Student: The target is a phosphopantetheine binding protein from the Terrabacteria group: MRDQTVVDVVFEEWRSALGAEHPAEDDDFFAAGGDSQLALQMVSRIERRLDIRFPLEVLFIEGTLGSVLNACEERVSA

The starting antibody Fv is: VH: EVQLEQSGAELMKPGASVKISCKATGYSSTNSPTEWIKQRPGHSLEWIGEIEFHDGVAYYNEKVKGKVTFTADASSNTAYMQLSSLTSEDSAVYYCARYKNGQEYWGQGTTLTVSS VL: DIELTQSPATLSVTPGDSVSLSCRASQSVNILLHWYQQKSHESPRLLIKYASESESGIPSRFSGSGSGTDFTLSINSVETEDFGVYFCQQSYLKPYTFGGGTKLDIK

Predicted complex (target, then binder):
Amino acid sequence: MRDQTVVDVVFEEWRSALGAEHPAEDDDFFAAGGDSQLALQMVSRIERRLDIRFPLEVLFIEGTLGSVLNACEERVSA
Amino acid sequence: EVQLEQSGAELMKPGASVKISCKATGYSSTNSPTEWIKQRPGHSLEWIGEIEFHDGVAYYNEKVKGKVTFTADASSNTAYMQLSSLTSEDSAVYYCARYKNGQEYWGQGTTLTVSS
Amino acid sequence: DIELTQSPATLSVTPGDSVSLSCRASQSVNILLHWYQQKSHESPRLLIKYASESESGIPSRFSGSGSGTDFTLSINSVETEDFGVYFCQQSYLKPYTFGGGTKLDIK
């Protein structure tokens, strides 16, 4: 079950970074046209809005919107 | 201003256990892990592992398996590292570090000396 | 474990010189490479994160470059307060690892 605040923030920043219309959890950031610069910018905004340290290696290794959501939820939950 | 204050230097005998603390002040969130780093004299920095405050989940470098235990107290914003069965190889400076608002903050270090 | 090899081990310079410090990884770490400074009897201080992004408050004379396996920390016009040891660190795969360090000494 997804945290709605995390979903709202991550989807908004993902759409903003990539120009994606209807992002899905199995979408890959780099396959969708992302690069290292966009990744850093997107993650920086997510970190500020959720007040977390995002594990950036998740994006470079796994790369999916779902993996980003999972990592954020792990850091925000308590 | 975020500050990490570590407990003071320890002089211990082999076989003993010690608990080092790392208290964050000026910090209102528990949403970032506390990292632990070891530095022996004449050696580089060595990542020991990390602990998440919100659920207490810890990740350890395999090299410290069975030696080190992390705990965290969210109410006091304090992380702890316990070292057991001390040997001279545990003599080192131990640092804690945390990340907040795009910046990384380090404790002042805790010197552990283990002598027979 | 990912090994980080720093070179040179020691670099002797006069204040005002410009220098480059090298860090090589045993496998790609993409841009997940960070640079720290440690002065005698002090905690490490993060200078550069993600290969090239300056940490807040770091003087502009420090810059980083590289990706994959080859990384460089550059110091333009070294100042006396810059002498100390410089470490690279990767956060691509756990366990995170540090290089052996480069000592920046006064000539």
């Amino acid at each position: 079950m997804r945290d709605q605040t995390v979903v709202d923030v991550v989807f908004e920043e993902w759409r903003s970074a990539l120009g994606a219309e209807h992002p899905a959890e199995d979408d890959d950031f780099f396959a969708a046209g992302g690069d290292s610069q966009l990744a850093l910018q997107m993650v920086s905004r997510i970190e500020r809005r959720l007040d977390i340290r995002f594990p950036l290696e998740v994006l470079f290794i796994e790369g999916t919107l779902g993996s980003v959501l999972n990592a954020c939820e792990e850091r925000v939950s308590a | 201003e975020v500050q990490l204050e570590q407990s003071g230097a320890e002089l211990m005998k082999p076989g003993a256990s010690v608990k080092i603390s790392c208290k964050a002040t000026g910090y209102s969130s528990t949403n970032s892990p506390t990292e632990w780093i070891k530095q022996r004299p004449g050696h580089s920095l060595e990542w020991i592992g990390e602990i998440e405050f919100h659920d207490g989940v810890a990740y350890y470098n395999e090299k410290v398996k069975g030696k080190v235990t992390f705990t965290a107290d969210a109410s006091s914003n304090t992380a702890y590292m316990q070292l057991s069965s001390l040997t001279s190889e545990d003599s080192a400076v131990y640092y804690c570090a945390r990340y907040k608002n795009g910046q990384e903050y380090w404790g002042q270090g805790t010197t552990l000396t283990v002598s027979s | 474990d990912i090994e980080l090899t720093q070179s040179p081990a020691t670099l002797s310079v006069t204040p005002g010189d410009s220098v480059s410090l090298s860090c090589r990884a045993s496998q790609s770490v993409n841009i997940l490479l960070h640079w720290y400074q440690q002065k005698s009897h002090e905690s490490p201080r993060l200078l550069i994160k993600y290969a090239s992004e300056s940490e807040s408050g770091i003087p502009s004379r420090f810059s980083g470059s590289g990706s994959g396996t080859d990384f460089t920390l550059s110091i333009n016009s070294v100042e006396t307060e810059d002498f100390g040891v410089y470490f690279c660190q990767q956060s691509y795969l756990k366990p995170y690892t540090f290089g052996g360090g480069t000592k920046l000494d006064i000539k």

Where do they meet?

Tutor: Numbering each chain sequentially, the light chain covers a hydrophobic, helical patch of target L40, L56, F60 and I61, beside E57. The heavy chain meets a more charged surface, including target E47, R75 and the D51–I52–R53 loop. All structures and binding outcomes here are computed, not measured. Each round modifies the baseline, the best design so far.

Student: What does heavy-chain P33S with light-chain Y96H do?

Tutor: The proline rests against target R75, and the tyrosine hydrogen-bonds to target E57. The pair ranks worse. No reliable pose emerges, so the cause is uncertain, though the shorter histidine may not reach E57.

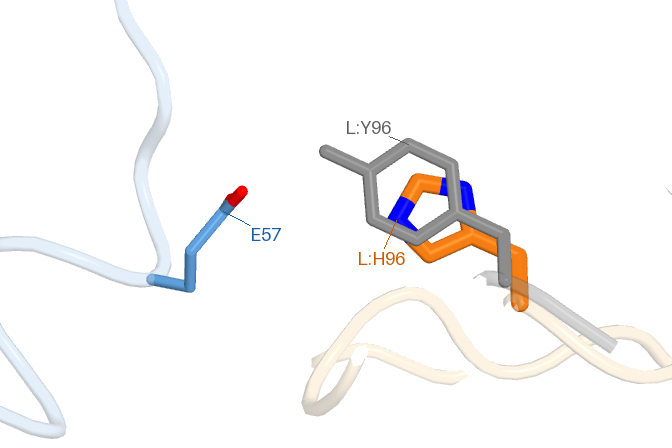
Light-chain Y96H is shown near target E57, with the old side chain gray, the new one orange and the target residue blue. Each close-up shows one of several predicted models, with close polar atoms joined by dashes; the text counts only contacts that most of the models share.

Student: And light-chain L32Q?

Tutor: This CDR-L1 leucine lies against target L56, E57 and F60. The predicted effect is negative. The new contacts are unresolved, but a polar amide probably suits this largely hydrophobic spot poorly.

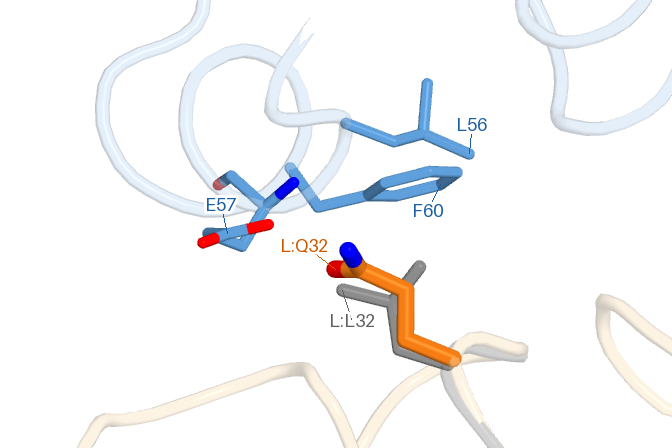
Light-chain L32Q is overlaid on the baseline pose beside target L56, E57 and F60.

Student: What about heavy-chain K100Y with light-chain E55M/Y92F?

Tutor: K100 forms a salt bridge with target D51, E55 has no steady contact, and Y92 touches target I61. The variant comes out behind in the prediction. With three substitutions and no dependable structure, none can be singled out.

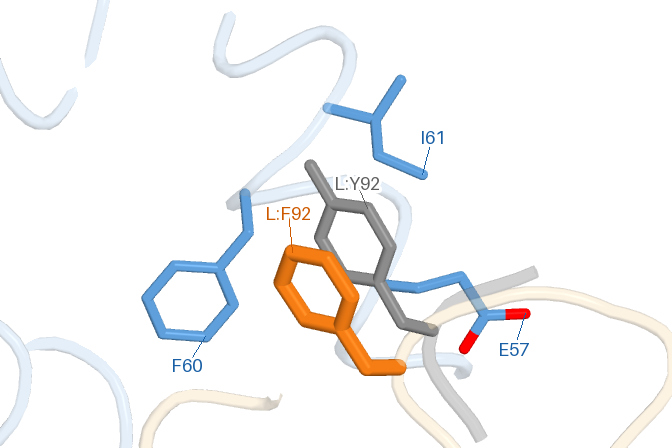
Light-chain Y92F appears with target E57, F60 and I61.

Student: How does light-chain Y50L/Y96H fare?

Tutor: Y50, in CDR-L2, covers target L40 and L56, while Y96 bonds to target E57. This design is predicted to bind more weakly. Its placement is uncertain; losing the broad ring, the hydrogen bond or both could be responsible.

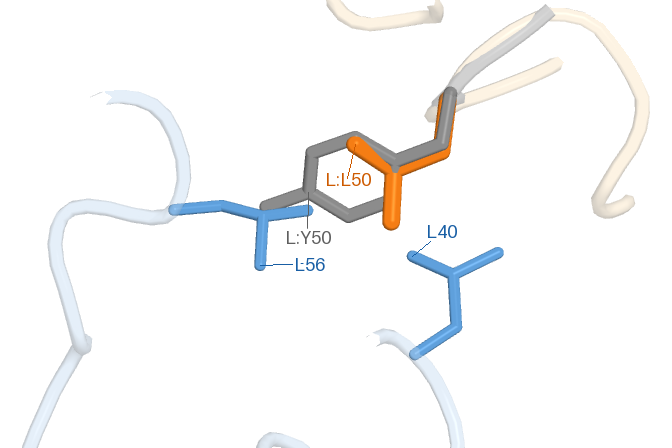
Light-chain Y50L is overlaid on the baseline pose beside target L40 and L56.

Student: What happens with heavy-chain Y99V?

Tutor: This CDR-H3 tyrosine touches target E47 and R53, hydrogen-bonding to E47. The variant ranks about the same, so the baseline stays. Valine keeps only the R53 contact, suggesting that the bond to E47 adds little.

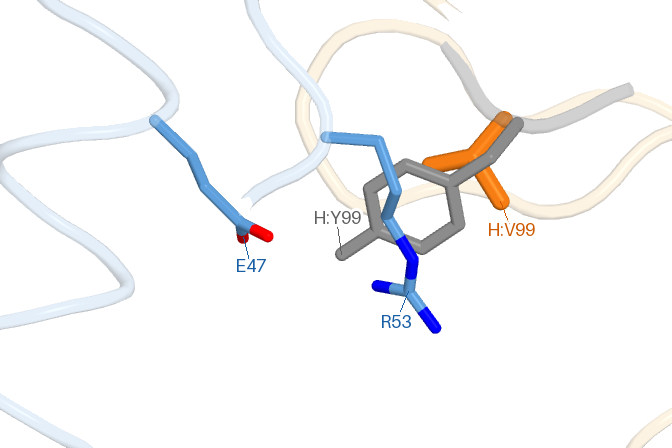
Heavy-chain Y99V is shown with target E47 and R53.

Student: And heavy-chain N101R with light-chain Y96F?

Tutor: N101 grazes target D51, and Y96 has its bond to target E57. Together the substitutions rank worse, with no trustworthy pose. Phenylalanine lacks the bonding hydroxyl, and all three rounds replacing Y96 fall behind. That suggests the bond matters, although none isolates it.

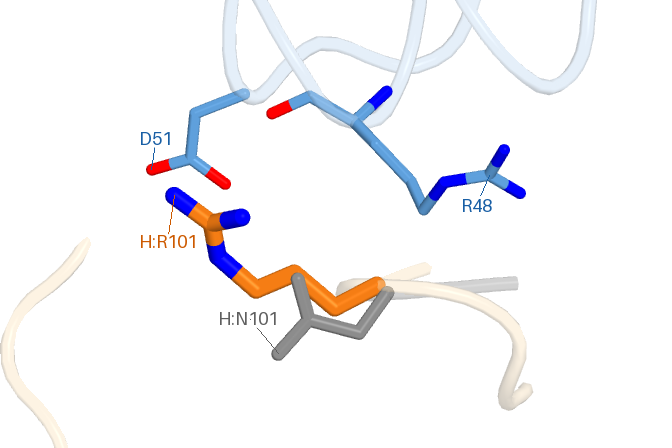
Heavy-chain N101R is overlaid on the baseline pose beside target R48 and D51.

Student: What does heavy-chain E52A do?

Tutor: This CDR-H2 glutamate lies along target R75 and forms a salt bridge with it. Predicted binding is weaker. The complex is unresolved, but alanine gives up both charge and reach, and either might matter.

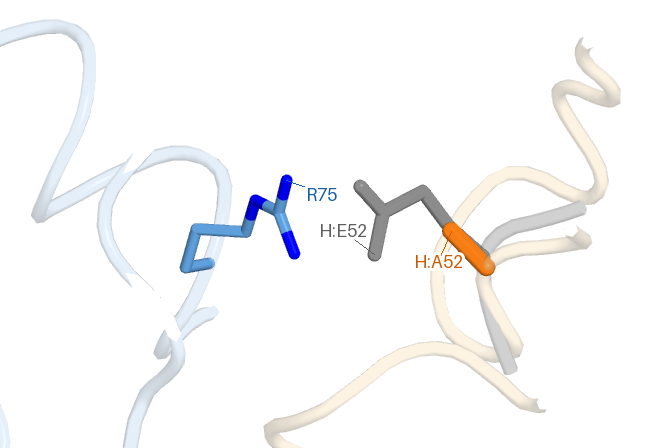
Heavy-chain E52A appears beside target R75.

Student: How about light-chain Y92N?

Tutor: The CDR-L3 tyrosine leans on target I61. Asparagine comes out behind in the prediction. There is no firm pose to inspect, but a small polar group plausibly covers I61 less well than an aromatic ring.

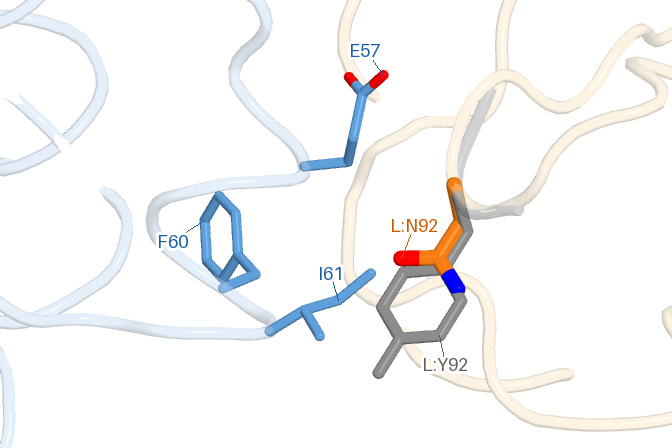
Light-chain Y92N is overlaid on the baseline pose beside target E57, F60 and I61.

Student: What follows from heavy-chain S32Y with light-chain L32I?

Tutor: The CDR-H1 serine only brushes target R53; the leucine contacts target L56, E57 and F60. This pair ranks better and becomes the baseline. The new tyrosine lies across target D51, I52 and R53, hydrogen-bonding to D51 and the I52 backbone, while isoleucine keeps L56 and F60. Heavy-chain P33 gains contact with target R53, whereas light-chain I31 and Y92 lose target F60 and I61, respectively. The tyrosine's fit against the loop is a likely reason for the gain, but neither substitution appears alone.

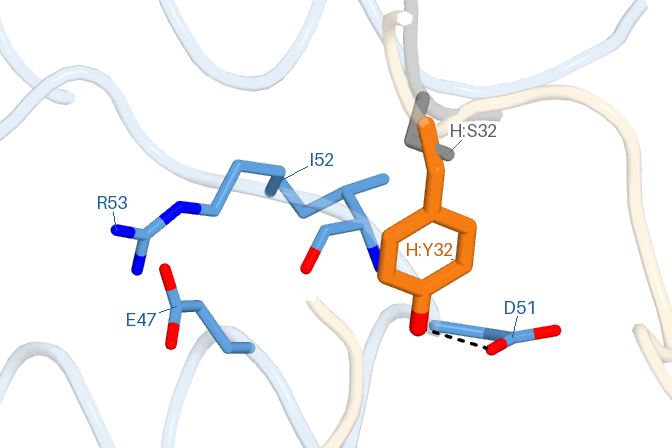
Heavy-chain S32Y is shown with target E47, D51, I52 and R53.

Student: And heavy-chain P33W?

Tutor: That proline now rests on target R53. The variant ranks far worse and has no reliable pose. Tryptophan may crowd the interface, or proline may shape CDR-H1, which would also fit the earlier round containing serine here.

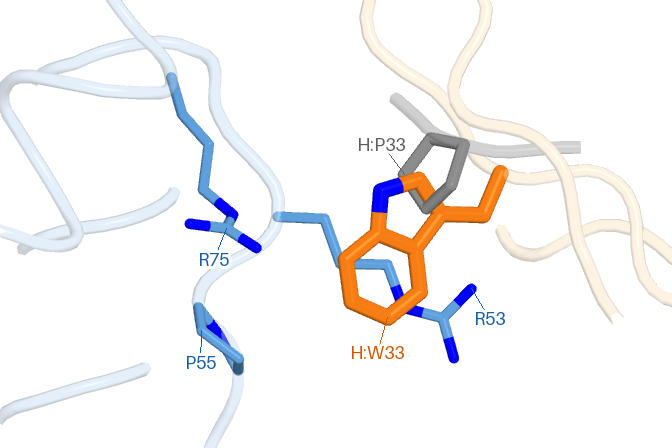
Heavy-chain P33W appears with target R53, P55 and R75.

Student: What about heavy-chain V57K?

Tutor: This CDR-H2 valine has no steady target contact. The predicted effect is positive, and lysine joins the baseline, though it has no steady contact either. Elsewhere, heavy-chain T30 and Y99 gain hydrogen bonds to target S77 and E47, respectively, and light-chain I31 regains target F60. Heavy-chain P33 and H54 lose packing against target R53 and E74, and heavy-chain E52 loses its salt bridge to target R75. These mixed shifts don't clearly explain the gain.

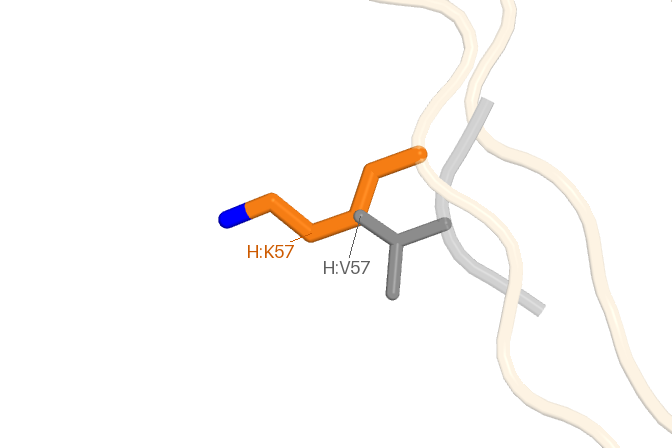
Heavy-chain V57K is shown with no target residue close enough to draw.

Student: How does heavy-chain D55N fare?

Tutor: This aspartate, also in CDR-H2, has no consistent partner on the target. The ranking is essentially unchanged, so the baseline keeps aspartate. Asparagine just grazes target E74, and heavy-chain T30 loses its bond to target S77. The charge here seems to matter little.

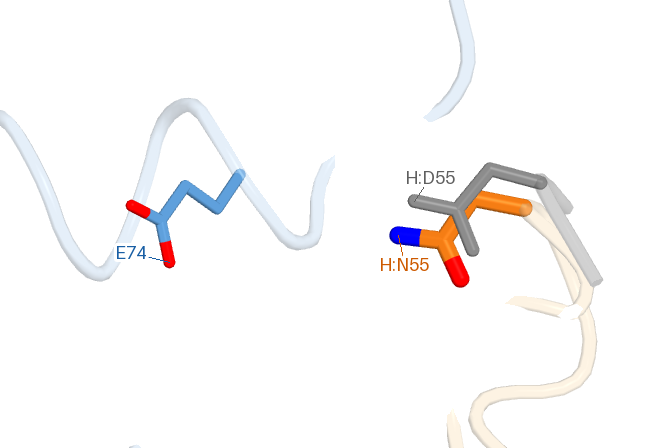
Heavy-chain D55N appears beside target E74.

Student: And light-chain N30Q?

Tutor: This CDR-L1 asparagine sits against target F60. The variant is predicted to bind more tightly and becomes the baseline. Glutamine touches the same residue; its extra length might improve the fit, but the contacts reveal no cause.

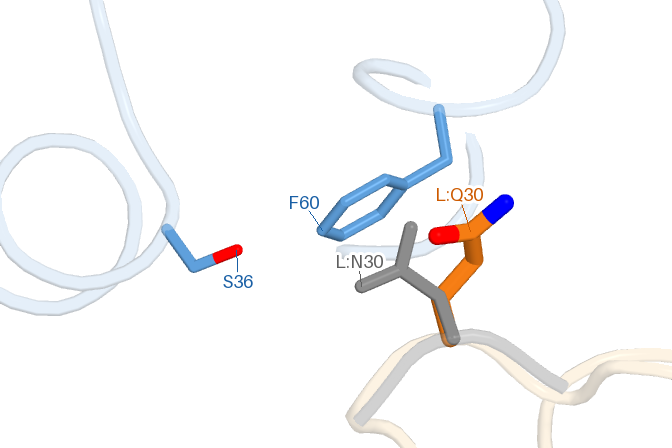
Light-chain N30Q is shown with target S36 and F60.

Student: What does heavy-chain Y32I with light-chain I32Y/Y50E do?

Tutor: Heavy-chain Y32 covers and hydrogen-bonds to the target's D51–R53 loop. Light-chain I32 now touches target L56, E57 and F60, and light-chain Y50 covers target L40 and L56. The combination comes out far behind in the prediction, without a credible pose. Lost hydrogen bonds, crowding by the new tyrosine and a charge against leucines are all plausible causes that this round cannot separate.

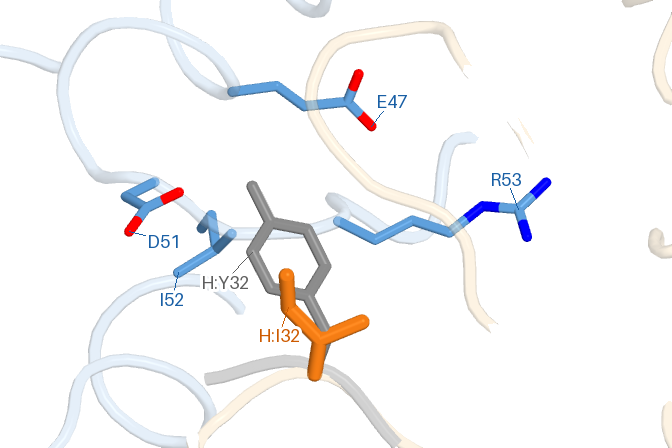
Heavy-chain Y32I is overlaid on the baseline pose beside target E47, D51, I52 and R53.

Student: What about heavy-chain D55N/K100Y with light-chain Y92F?

Tutor: D55 has no steady contact, K100 forms its salt bridge with target D51, and Y92 now touches target E57 and I61. The design ranks better, and all three substitutions are kept. N55 and Y100 only skim target E74 and D51, respectively, while F92 retains E57 and I61. The salt bridge and hydroxyl therefore seem dispensable here, but the gain is unexplained. D55N alone makes no clear difference, and the other two rank worse alongside light-chain E55M in the starting design, so context probably matters.

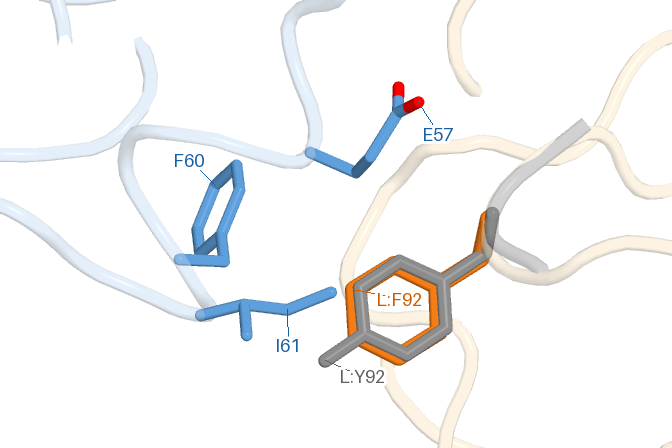
Light-chain Y92F is shown beside target E57, F60 and I61.

Student: Which design is best overall?

Tutor: That one, which ranks far better than the start and has a confidently predicted interface. It carries heavy-chain S32Y/D55N/V57K/K100Y and light-chain N30Q/L32I/Y92F: VH: EVQLEQSGAELMKPGASVKISCKATGYSSTNYPTEWIKQRPGHSLEWIGEIEFHNGKAYYNEKVKGKVTFTADASSNTAYMQLSSLTSEDSAVYYCARYYNGQEYWGQGTTLTVSS VL: DIELTQSPATLSVTPGDSVSLSCRASQSVQIILHWYQQKSHESPRLLIKYASESESGIPSRFSGSGSGTDFTLSINSVETEDFGVYFCQQSFLKPYTFGGGTKLDIK

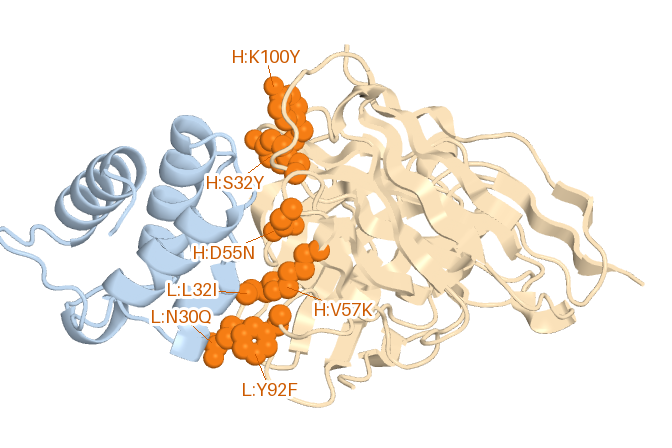
The final complex shows the target in pale blue and the binder in pale orange, with side chains that differ from the start as orange spheres.

Student: So what does this target want from a binder?

Tutor: Around the target's D51–R53 loop, the predictions favor hydrogen-bonding groups and a broad ring. Heavy-chain Y32 supplies both, with heavy-chain S29 and N31 also bonding to D51. Heavy-chain N31, H54 and N101 add bonds to target S77, the E74 backbone and R48, respectively. Heavy-chain position 99 can meet target R53 with tyrosine or valine.

Over target L40, L56, F60 and I61, they favor aliphatic light-chain I31 and I32, aromatic rings at light-chain 50 and 92, and glutamine at light-chain 30.

They disfavor polar amides at light-chain 32 and 92, tryptophan in place of heavy-chain P33, and alanine at heavy-chain 52, at least in the starting design. Keeping light-chain Y50 and Y96 also looks prudent, though that evidence comes only from combined substitutions.